# Mutating a minibinder against GshAB

The target is the ATP-grasp domain of glutathione biosynthesis bifunctional protein GshAB from Listeria welshimeri serovar 6b.

Target: KLVLAENNIRVPFGDSFSDQALALEAFSLFKDKQIVVKPKSTNYGWGISIFKNKFTTEDYQEALNIAFSYDSSVIIEEFIPGDEFRFLVINDKVEAVLKRVPANVTGDGIHTVRELVEEKNMDPLRGTDHLKPLEKIRTGPEETLMLSMQKLSWDSIPKANETIYLRENSNVSTGGDSIDYTAEMDDYFKEIAIRATQVLDAKICGVDIIVPRETIDRDKHAIIELNFNPAMHMHCFPYQGEQKKIGDKILDFLF

Starting binder: RKYLSDISEEDKKELKDFFSLFDKGDIDDFPYFKEQIKNFEFIYKGGRQFIKDKDGNEIELEKR

Predicted structure:
Amino acid sequence: KLVLAENNIRVPFGDSFSDQALALEAFSLFKDKQIVVKPKSTNYGWGISIFKNKFTTEDYQEALNIAFSYDSSVIIEEFIPGDEFRFLVINDKVEAVLKRVPANVTGDGIHTVRELVEEKNMDPLRGTDHLKPLEKIRTGPEETLMLSMQKLSWDSIPKANETIYLRENSNVSTGGDSIDYTAEMDDYFKEIAIRATQVLDAKICGVDIIVPRETIDRDKHAIIELNFNPAMHMHCFPYQGEQKKIGDKILDFLF
Amino acid sequence: RKYLSDISEEDKKELKDFFSLFDKGDIDDFPYFKEQIKNFEFIYKGGRQFIKDKDGNEIELEKR
Repeated sequence: KLVLAENNIRVPFGDSFSDQALALEAFSLFKDKQIVVKPKSTNYGWGISIFKNKFTTEDYQEALNIAFSYDSSVIIEEFIPGDEFRFLVINDKVEAVLKRVPANVTGDGIHTVRELVEEKNMDPLRGTDHLKPLEKIRTGPEETLMLSMQKLSWDSIPKANETIYLRENSNVSTGGDSIDYTAEMDDYFKEIAIRATQVLDAKICGVDIIVPRETIDRDKHAIIELNFNPAMHMHCFPYQGEQKKIGDKILDFLF
Repeated sequence: RKYLSDISEEDKKELKDFFSLFDKGDIDDFPYFKEQIKNFEFIYKGGRQFIKDKDGNEIELEKR
């Protein structure tokens, strides 16, 4: 993050903390920002607190108490609104872009959430225990809670073209979608991904960028991760869009 | 350490066969694909990148 920031590449403001007292003292750095407080390691989003609006020292301390109850190391960083994309950079070119979407269904004004999930789970790309490129959307307590927080139930009938999320995170393990977005992605963000890999002298790299949904906000993006051992097979099996032929590009670079 | 130019033609063929898998999108091949991915790992060390093969050899990707 530091090297990227020194080269005017936007990264989320934030830090990790192993000392709760030091994390508490850092309140003044975060009090006027949208932030996430989370355990370094967690499942299903447990221990995560998100502050999108003004929050008090007491709110912040409670978020720290919760996060530190799950891990001795806690991350506090800027919350960046937008969609998450994986850019695969090979030899200074973006060869593929995937949009990562949390587990979701799209309403048709006719079928219940339960029925829509059942239908989506019939996709041959979806399976269990990582036997398929994508995972089935789960129908457990976590998804039920997510629906209830949106004032929905499994028997609700969403309006046509209304997207209903079953999870907040975009993990494939919880039934998220990987959508090929290579042609649709603005060159502005592709160039940002390339610059990031060049700053680090990386020729093969997965770059995760949060891209704002509105063009007027495009400068409010942030790089959230660089992966030097990217899971390139996910570009071969998107939920929607073109399967990308990554092998030719890697071989052209190597040989 | 080895560079890509230093490995045998047999080892070069093995890498070419591995990366050719990423040009396929047949879901019926996914179990084999997943198994093969475990045999190779990209490694980044301070501005240098390597491929680690199934035997633990680190082969530097430096161009050529």

All structures and effects on binding here are a model's predictions, not measurements.

## Leucine 4 to tyrosine, lysine 12 to asparagine, aspartate 26 to serine

Problem: How do these binder mutations affect the predicted favourability of binding?

Solution: It goes down. Tyr4 keeps leucine's contact with target Leu254 but loses Phe255, perhaps fitting that hydrophobic patch less well. Asn12 and Ser26 keep their predecessors' contacts. The starting design remains the parent until a variant beats it.

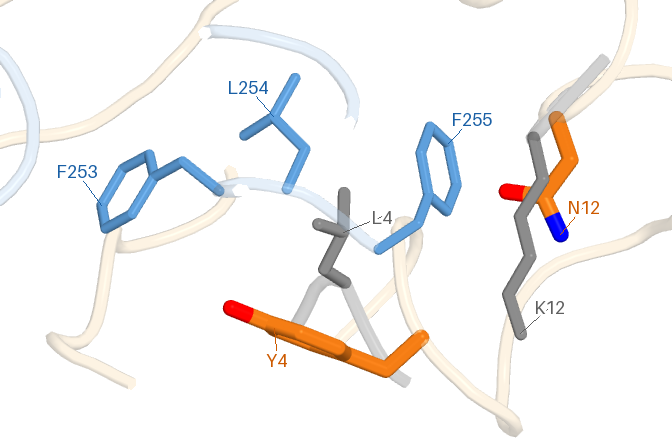
Leucine 4 to tyrosine and lysine 12 to asparagine (old gray, new orange) near target Leu254 and Phe255 (blue). Throughout, dashed lines are the polar contacts of just the one model drawn; the discussion ignores those that don't recur across predictions.

## Leucine 4 to alanine, phenylalanine 33 to tryptophan, phenylalanine 42 to tyrosine

Problem: Does this variant have better predicted affinity than the parent?

Solution: No, far poorer. In the parent, Phe42 lies against target Ile204, Asn229 and Met232, where an added hydroxyl may be costly to bury. The variant cannot be placed reliably, so the cause stays uncertain.

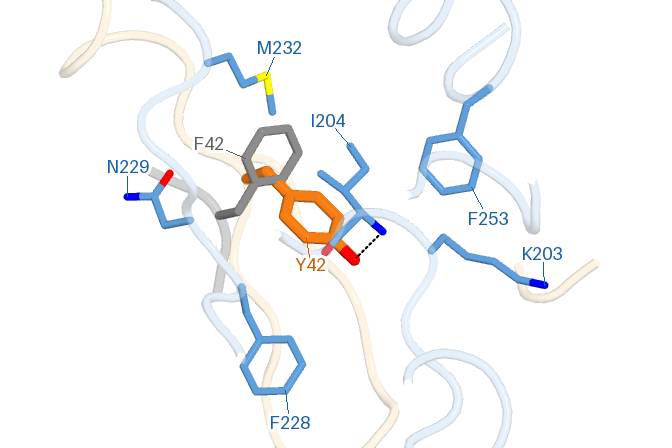
Phenylalanine 42 to tyrosine near target Ile204, Asn229 and Met232.

## Phenylalanine 22 to tyrosine, lysine 34 to methionine, aspartate 53 to asparagine

Problem: Is modelled binding worse or better?

Solution: Better. Tyr22 keeps the ring's contacts with target Met232, His233, Cys236 and Ile246. Lys34 only grazed the target, whereas Met34 rests against its His233, plausibly extending the nonpolar packing. Asn53 makes no lasting contact. All three mutations carry forward.

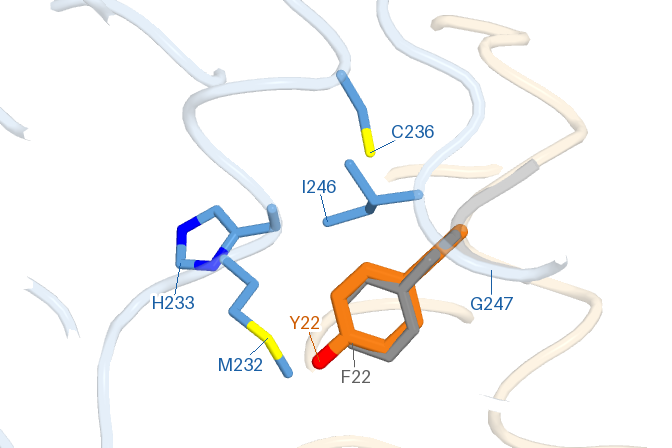
Phenylalanine 22 to tyrosine near target Met232, His233 and Cys236.

## Phenylalanine 33 to glutamine, glutamine 49 to phenylalanine, glutamate 62 to methionine

Problem: What happens to the computed favourability of binding?

Solution: It drops sharply, and no dependable bound structure emerges. The parent's Gln49 hydrogen-bonds to the target backbone at Lys203 and Ile204. A phenylalanine side chain cannot, which may contribute.

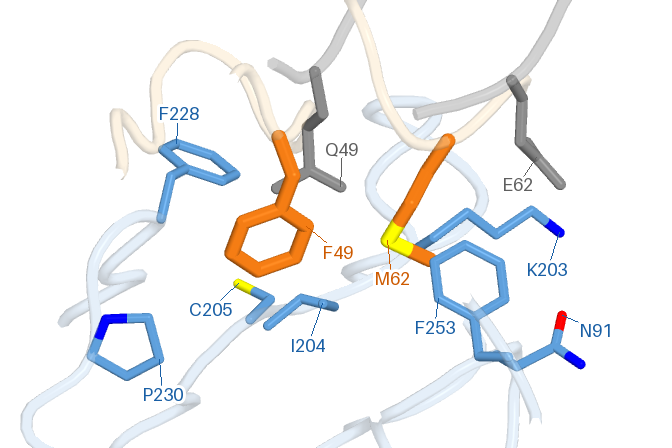
Glutamine 49 to phenylalanine and glutamate 62 to methionine near target Lys203, Ile204 and Phe253.

## Glycine 25 to serine, aspartate 26 to threonine, arginine 64 to lysine

Problem: Is affinity expected to exceed the parent's?

Solution: Yes, although the contacts do not explain why. Ser25 loses glycine's backbone hydrogen bond to target Gln243, and the new residues merely brush the target. This variant becomes the parent.

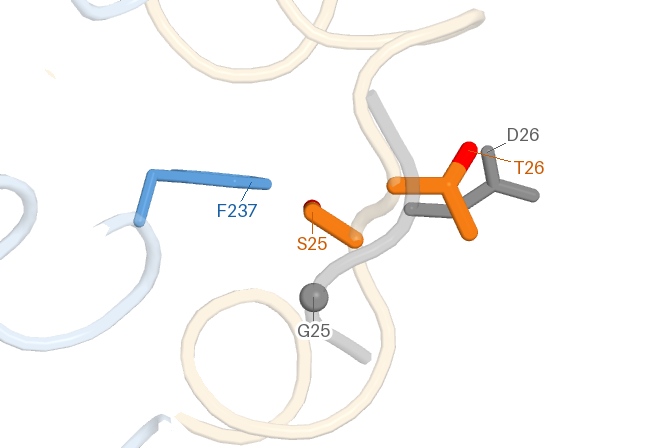
Glycine 25 to serine and aspartate 26 to threonine near target Phe237.

## Phenylalanine 19 to methionine, phenylalanine 30 to leucine, glutamate 41 to arginine

Problem: Do these mutations worsen or improve predicted binding?

Solution: They worsen it. Met19 loses target Leu254. Leu30 keeps target Pro133 and Phe237 but gives up Leu131, Lys132 and His233. The broad rings probably span surfaces that slimmer side chains cannot.

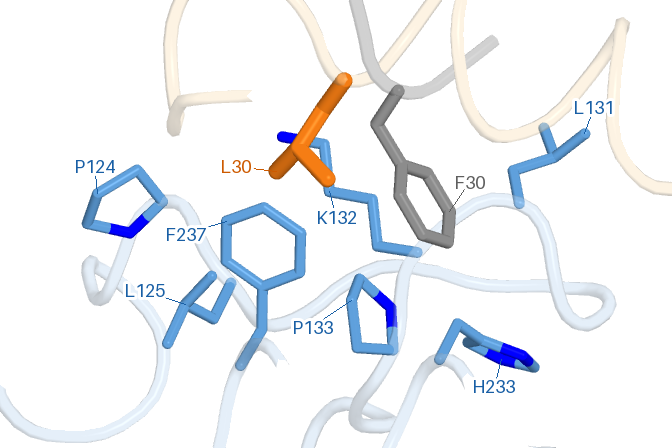
Phenylalanine 30 to leucine near target Leu131, Pro133 and Phe237.

## Phenylalanine 33 to tyrosine, tyrosine 44 to glutamate, glycine 47 to arginine

Problem: How does the modelled favourability of binding respond?

Solution: It falls steeply. Glu44 loses tyrosine's packing and hydrogen bond with target Leu200, and Tyr33 loses target Phe237. Arg47 gains a salt bridge to target Asp201, apparently too little compensation.

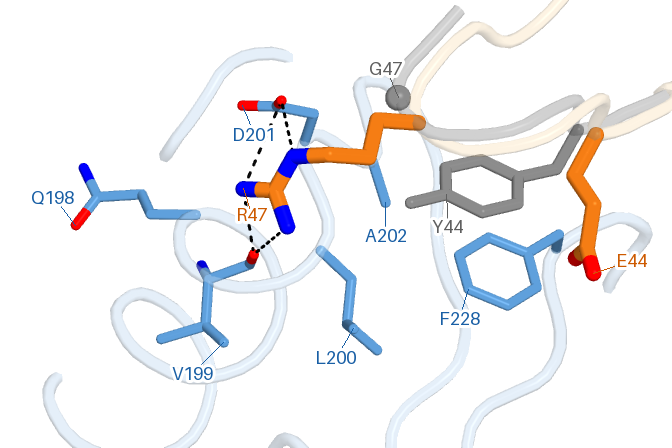
Glycine 47 to arginine and tyrosine 44 to glutamate near target Leu200, Asp201 and Phe228.

## Tyrosine 22 to phenylalanine, serine 25 to alanine, lysine 63 to isoleucine

Problem: Does this variant beat the parent's computed affinity?

Solution: No, it is poorer. Phe22 and Ala25 each shed a hydroxyl but keep the same neighbours, while Ile63 gains packing against target Lys203. These contacts leave the decline unexplained.

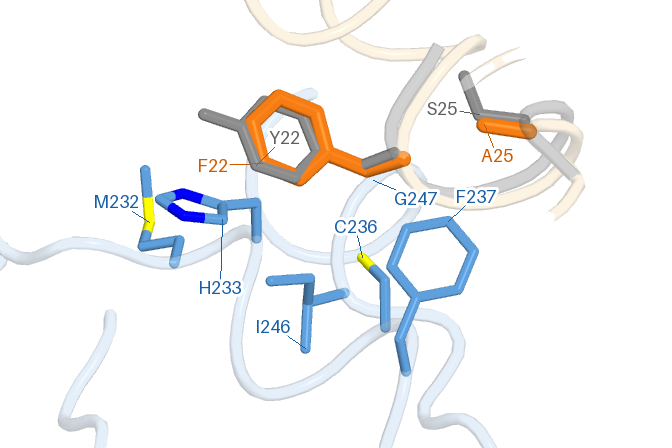
Tyrosine 22 to phenylalanine and serine 25 to alanine near target His233 and Phe237.

## Phenylalanine 19 to leucine, tyrosine 22 to phenylalanine, threonine 26 to aspartate

Problem: Is binding predicted to be worse or better?

Solution: Worse. Like methionine, Leu19 reaches target Ile250 and Leu251 but misses Leu254, suggesting that this patch suits a ring. The other mutations undo earlier changes and may share responsibility.

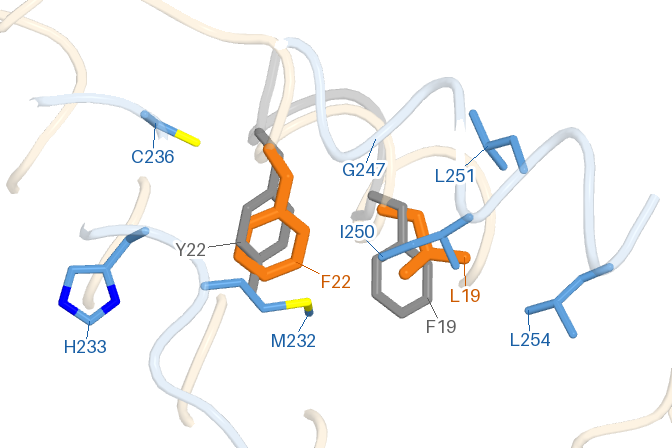
Tyrosine 22 to phenylalanine and phenylalanine 19 to leucine near target Met232 and Leu254.

## Lysine 24 to threonine, phenylalanine 33 to leucine, glutamate 41 to glutamine

Problem: How is the predicted favourability of binding affected?

Solution: It goes up. Gln41 hydrogen-bonds to target Asn229, which glutamate only grazed; an amide can donate as well as accept. That may offset Leu33's lighter contact with target His233 and Phe237. Thr24 stays off the interface. All three mutations join the parent.

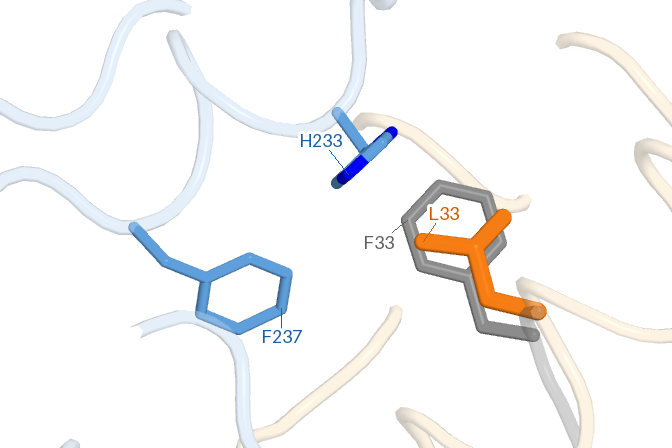
Phenylalanine 33 to leucine near target His233 and Phe237.

## Aspartate 23 to glutamate, leucine 33 to alanine, lysine 63 to arginine

Problem: Do these mutations improve modelled affinity?

Solution: No, it is much poorer. Glu23 keeps aspartate's hydrogen bonds to the target backbone but now presses against target Asp248, possibly increasing repulsion. Ala33 loses touch with the target. Arg63 adds a salt bridge to target Asp201 but approaches the like-charged Lys203.

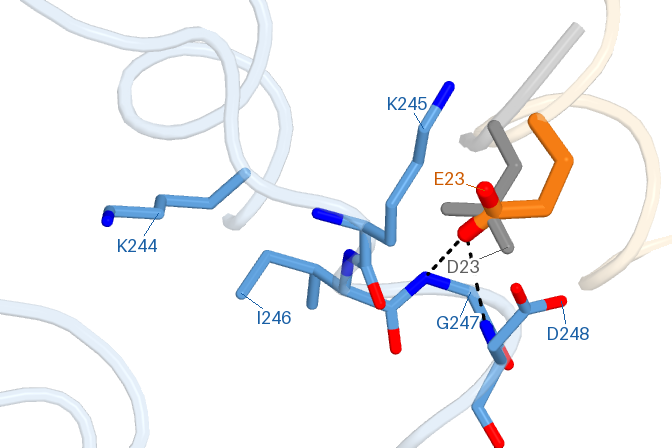
Aspartate 23 to glutamate near target Gly247 and Asp248.

## Lysine 12 to methionine, leucine 33 to phenylalanine, tyrosine 44 to leucine

Problem: Is computed binding weaker or stronger?

Solution: Far weaker. Leu44 still meets target Ala202 and Phe228 but lacks tyrosine's hydrogen bond to the Leu200 backbone. Met12 keeps its contact and Phe33 regains packing, so the missing hydroxyl is a likely, though unisolated, cause.

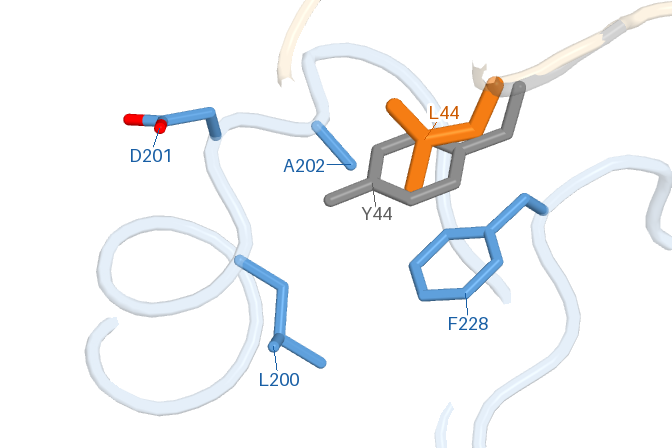
Tyrosine 44 to leucine near target Leu200, Ala202 and Phe228.

## Phenylalanine 19 to serine, leucine 33 to proline, glutamate 62 to serine

Problem: Which way does the expected favourability of binding move?

Solution: Sharply down. Ser19 loses target Leu254 and puts a small polar group against a hydrophobic patch. Pro33 and Ser62 lose their light contacts, and proline may distort the binder's second helix.

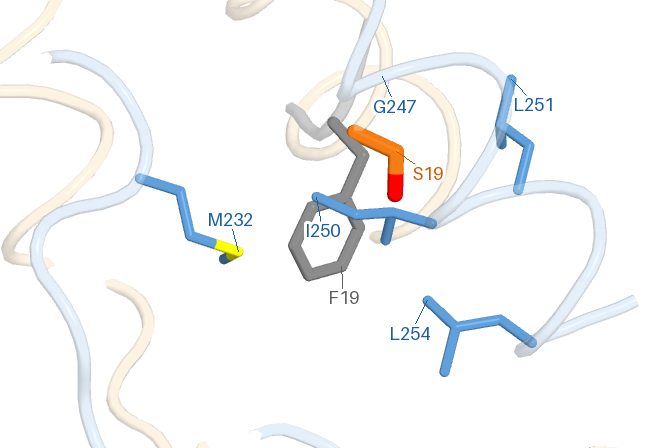
Phenylalanine 19 to serine near target Ile250, Leu251 and Leu254.

## Tyrosine 22 to phenylalanine, threonine 24 to asparagine, tyrosine 44 to arginine

Problem: Is predicted affinity better than the parent's?

Solution: No, poorer. Phe22 keeps its neighbours, and Arg44 preserves the hydrogen bond to target Leu200, perhaps limiting the damage. Elsewhere, binder Gln49 loses its hydrogen bond to target Phe228, and binder Lys63 its salt bridge to target Asp92.

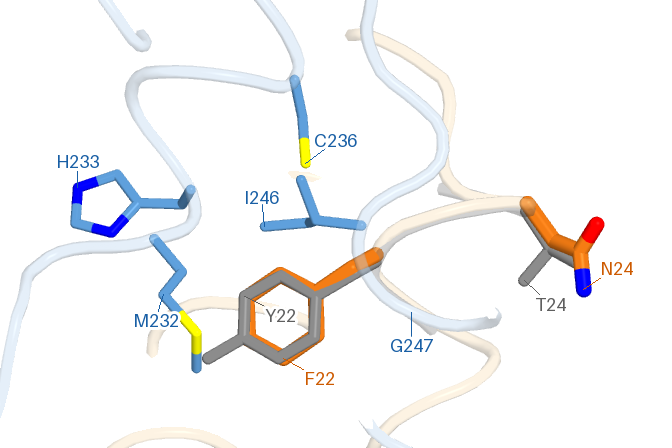
Tyrosine 22 to phenylalanine and threonine 24 to asparagine near target Cys236 and Ile246.

## Serine 25 to methionine, phenylalanine 30 to glutamate, phenylalanine 42 to tryptophan

Problem: Does modelled binding get worse or better?

Solution: Much worse, although Met25 and Trp42 both touch more of the target. Glu30 hydrogen-bonds to target His233 but loses Pro133 and Phe237. Placing a charge on this largely nonpolar surface may outweigh the added packing.

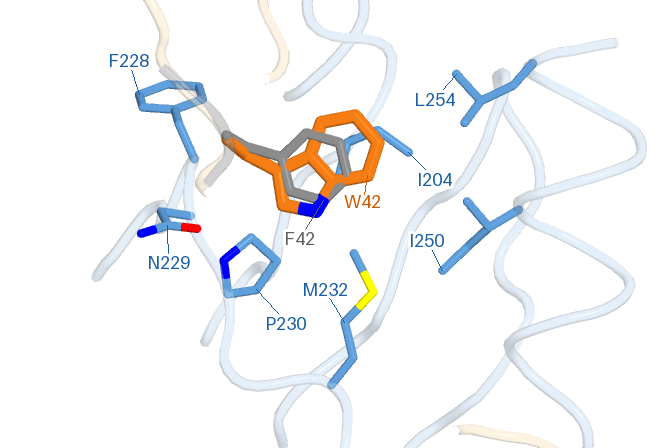
Phenylalanine 42 to tryptophan near target Ile204, Met232 and Ile250.

## Lysine 16 to isoleucine, serine 20 to threonine, aspartate 23 to leucine

Problem: How does the computed favourability of binding change?

Solution: It falls greatly. Leu23 cannot make aspartate's hydrogen bonds to the target backbone at Ile246, Gly247 and Asp248, the start of a helix, where a carboxylate is typically welcome. Contacts at binder positions 16 and 20 are unchanged, making those lost bonds the likeliest cause.

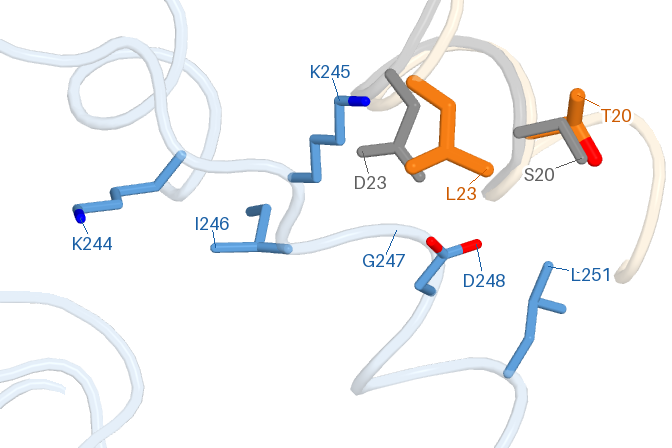
Aspartate 23 to leucine and serine 20 to threonine near target Gly247, Asp248 and Leu251.

## What the target wants

The best design, predicted to bind far better than the start, carries Tyr22, Thr24, Ser25, Thr26, Leu33, Met34, Gln41, Asn53 and Lys64.

Final binder: RKYLSDISEEDKKELKDFFSLYDTSTIDDFPYLMEQIKNFQFIYKGGRQFIKNKDGNEIELEKK

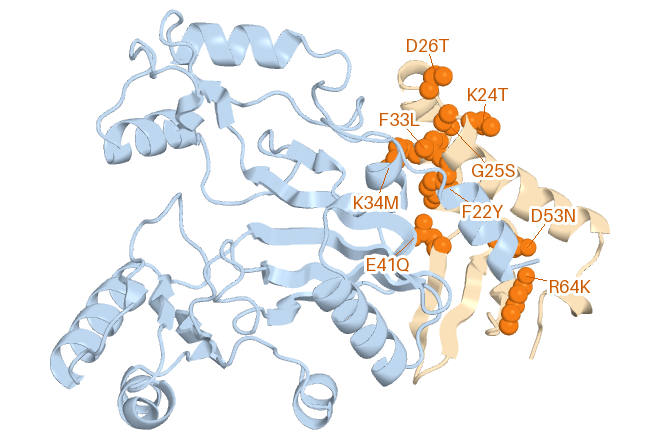
The final complex, with the target pale blue, the binder pale orange and mutated side chains as orange spheres.

Because mutations come in groups, preferences at single positions are inferences. The predictions favour aromatic binder residues on the target's nonpolar patches: Phe19 against Ile250, Leu251 and Leu254; Tyr22 against Met232 and Cys236; Phe30 against Pro133 and Phe237; and Phe42 against Ile204 and Met232. Leu33 and Met34 suit the surface around target His233.

They also favour hydrogen bonds from binder Asp23, Tyr44 and Gln49 to the target backbone, and from Gln41 to target Asn229.

In the binder, they argue against shrinking Phe19 or Phe30, enlarging Phe42, lengthening Asp23, or putting purely hydrophobic side chains at 23, 44 or 49. Extra packing or salt bridges elsewhere do not rescue predicted binding in variants that disturb these anchors.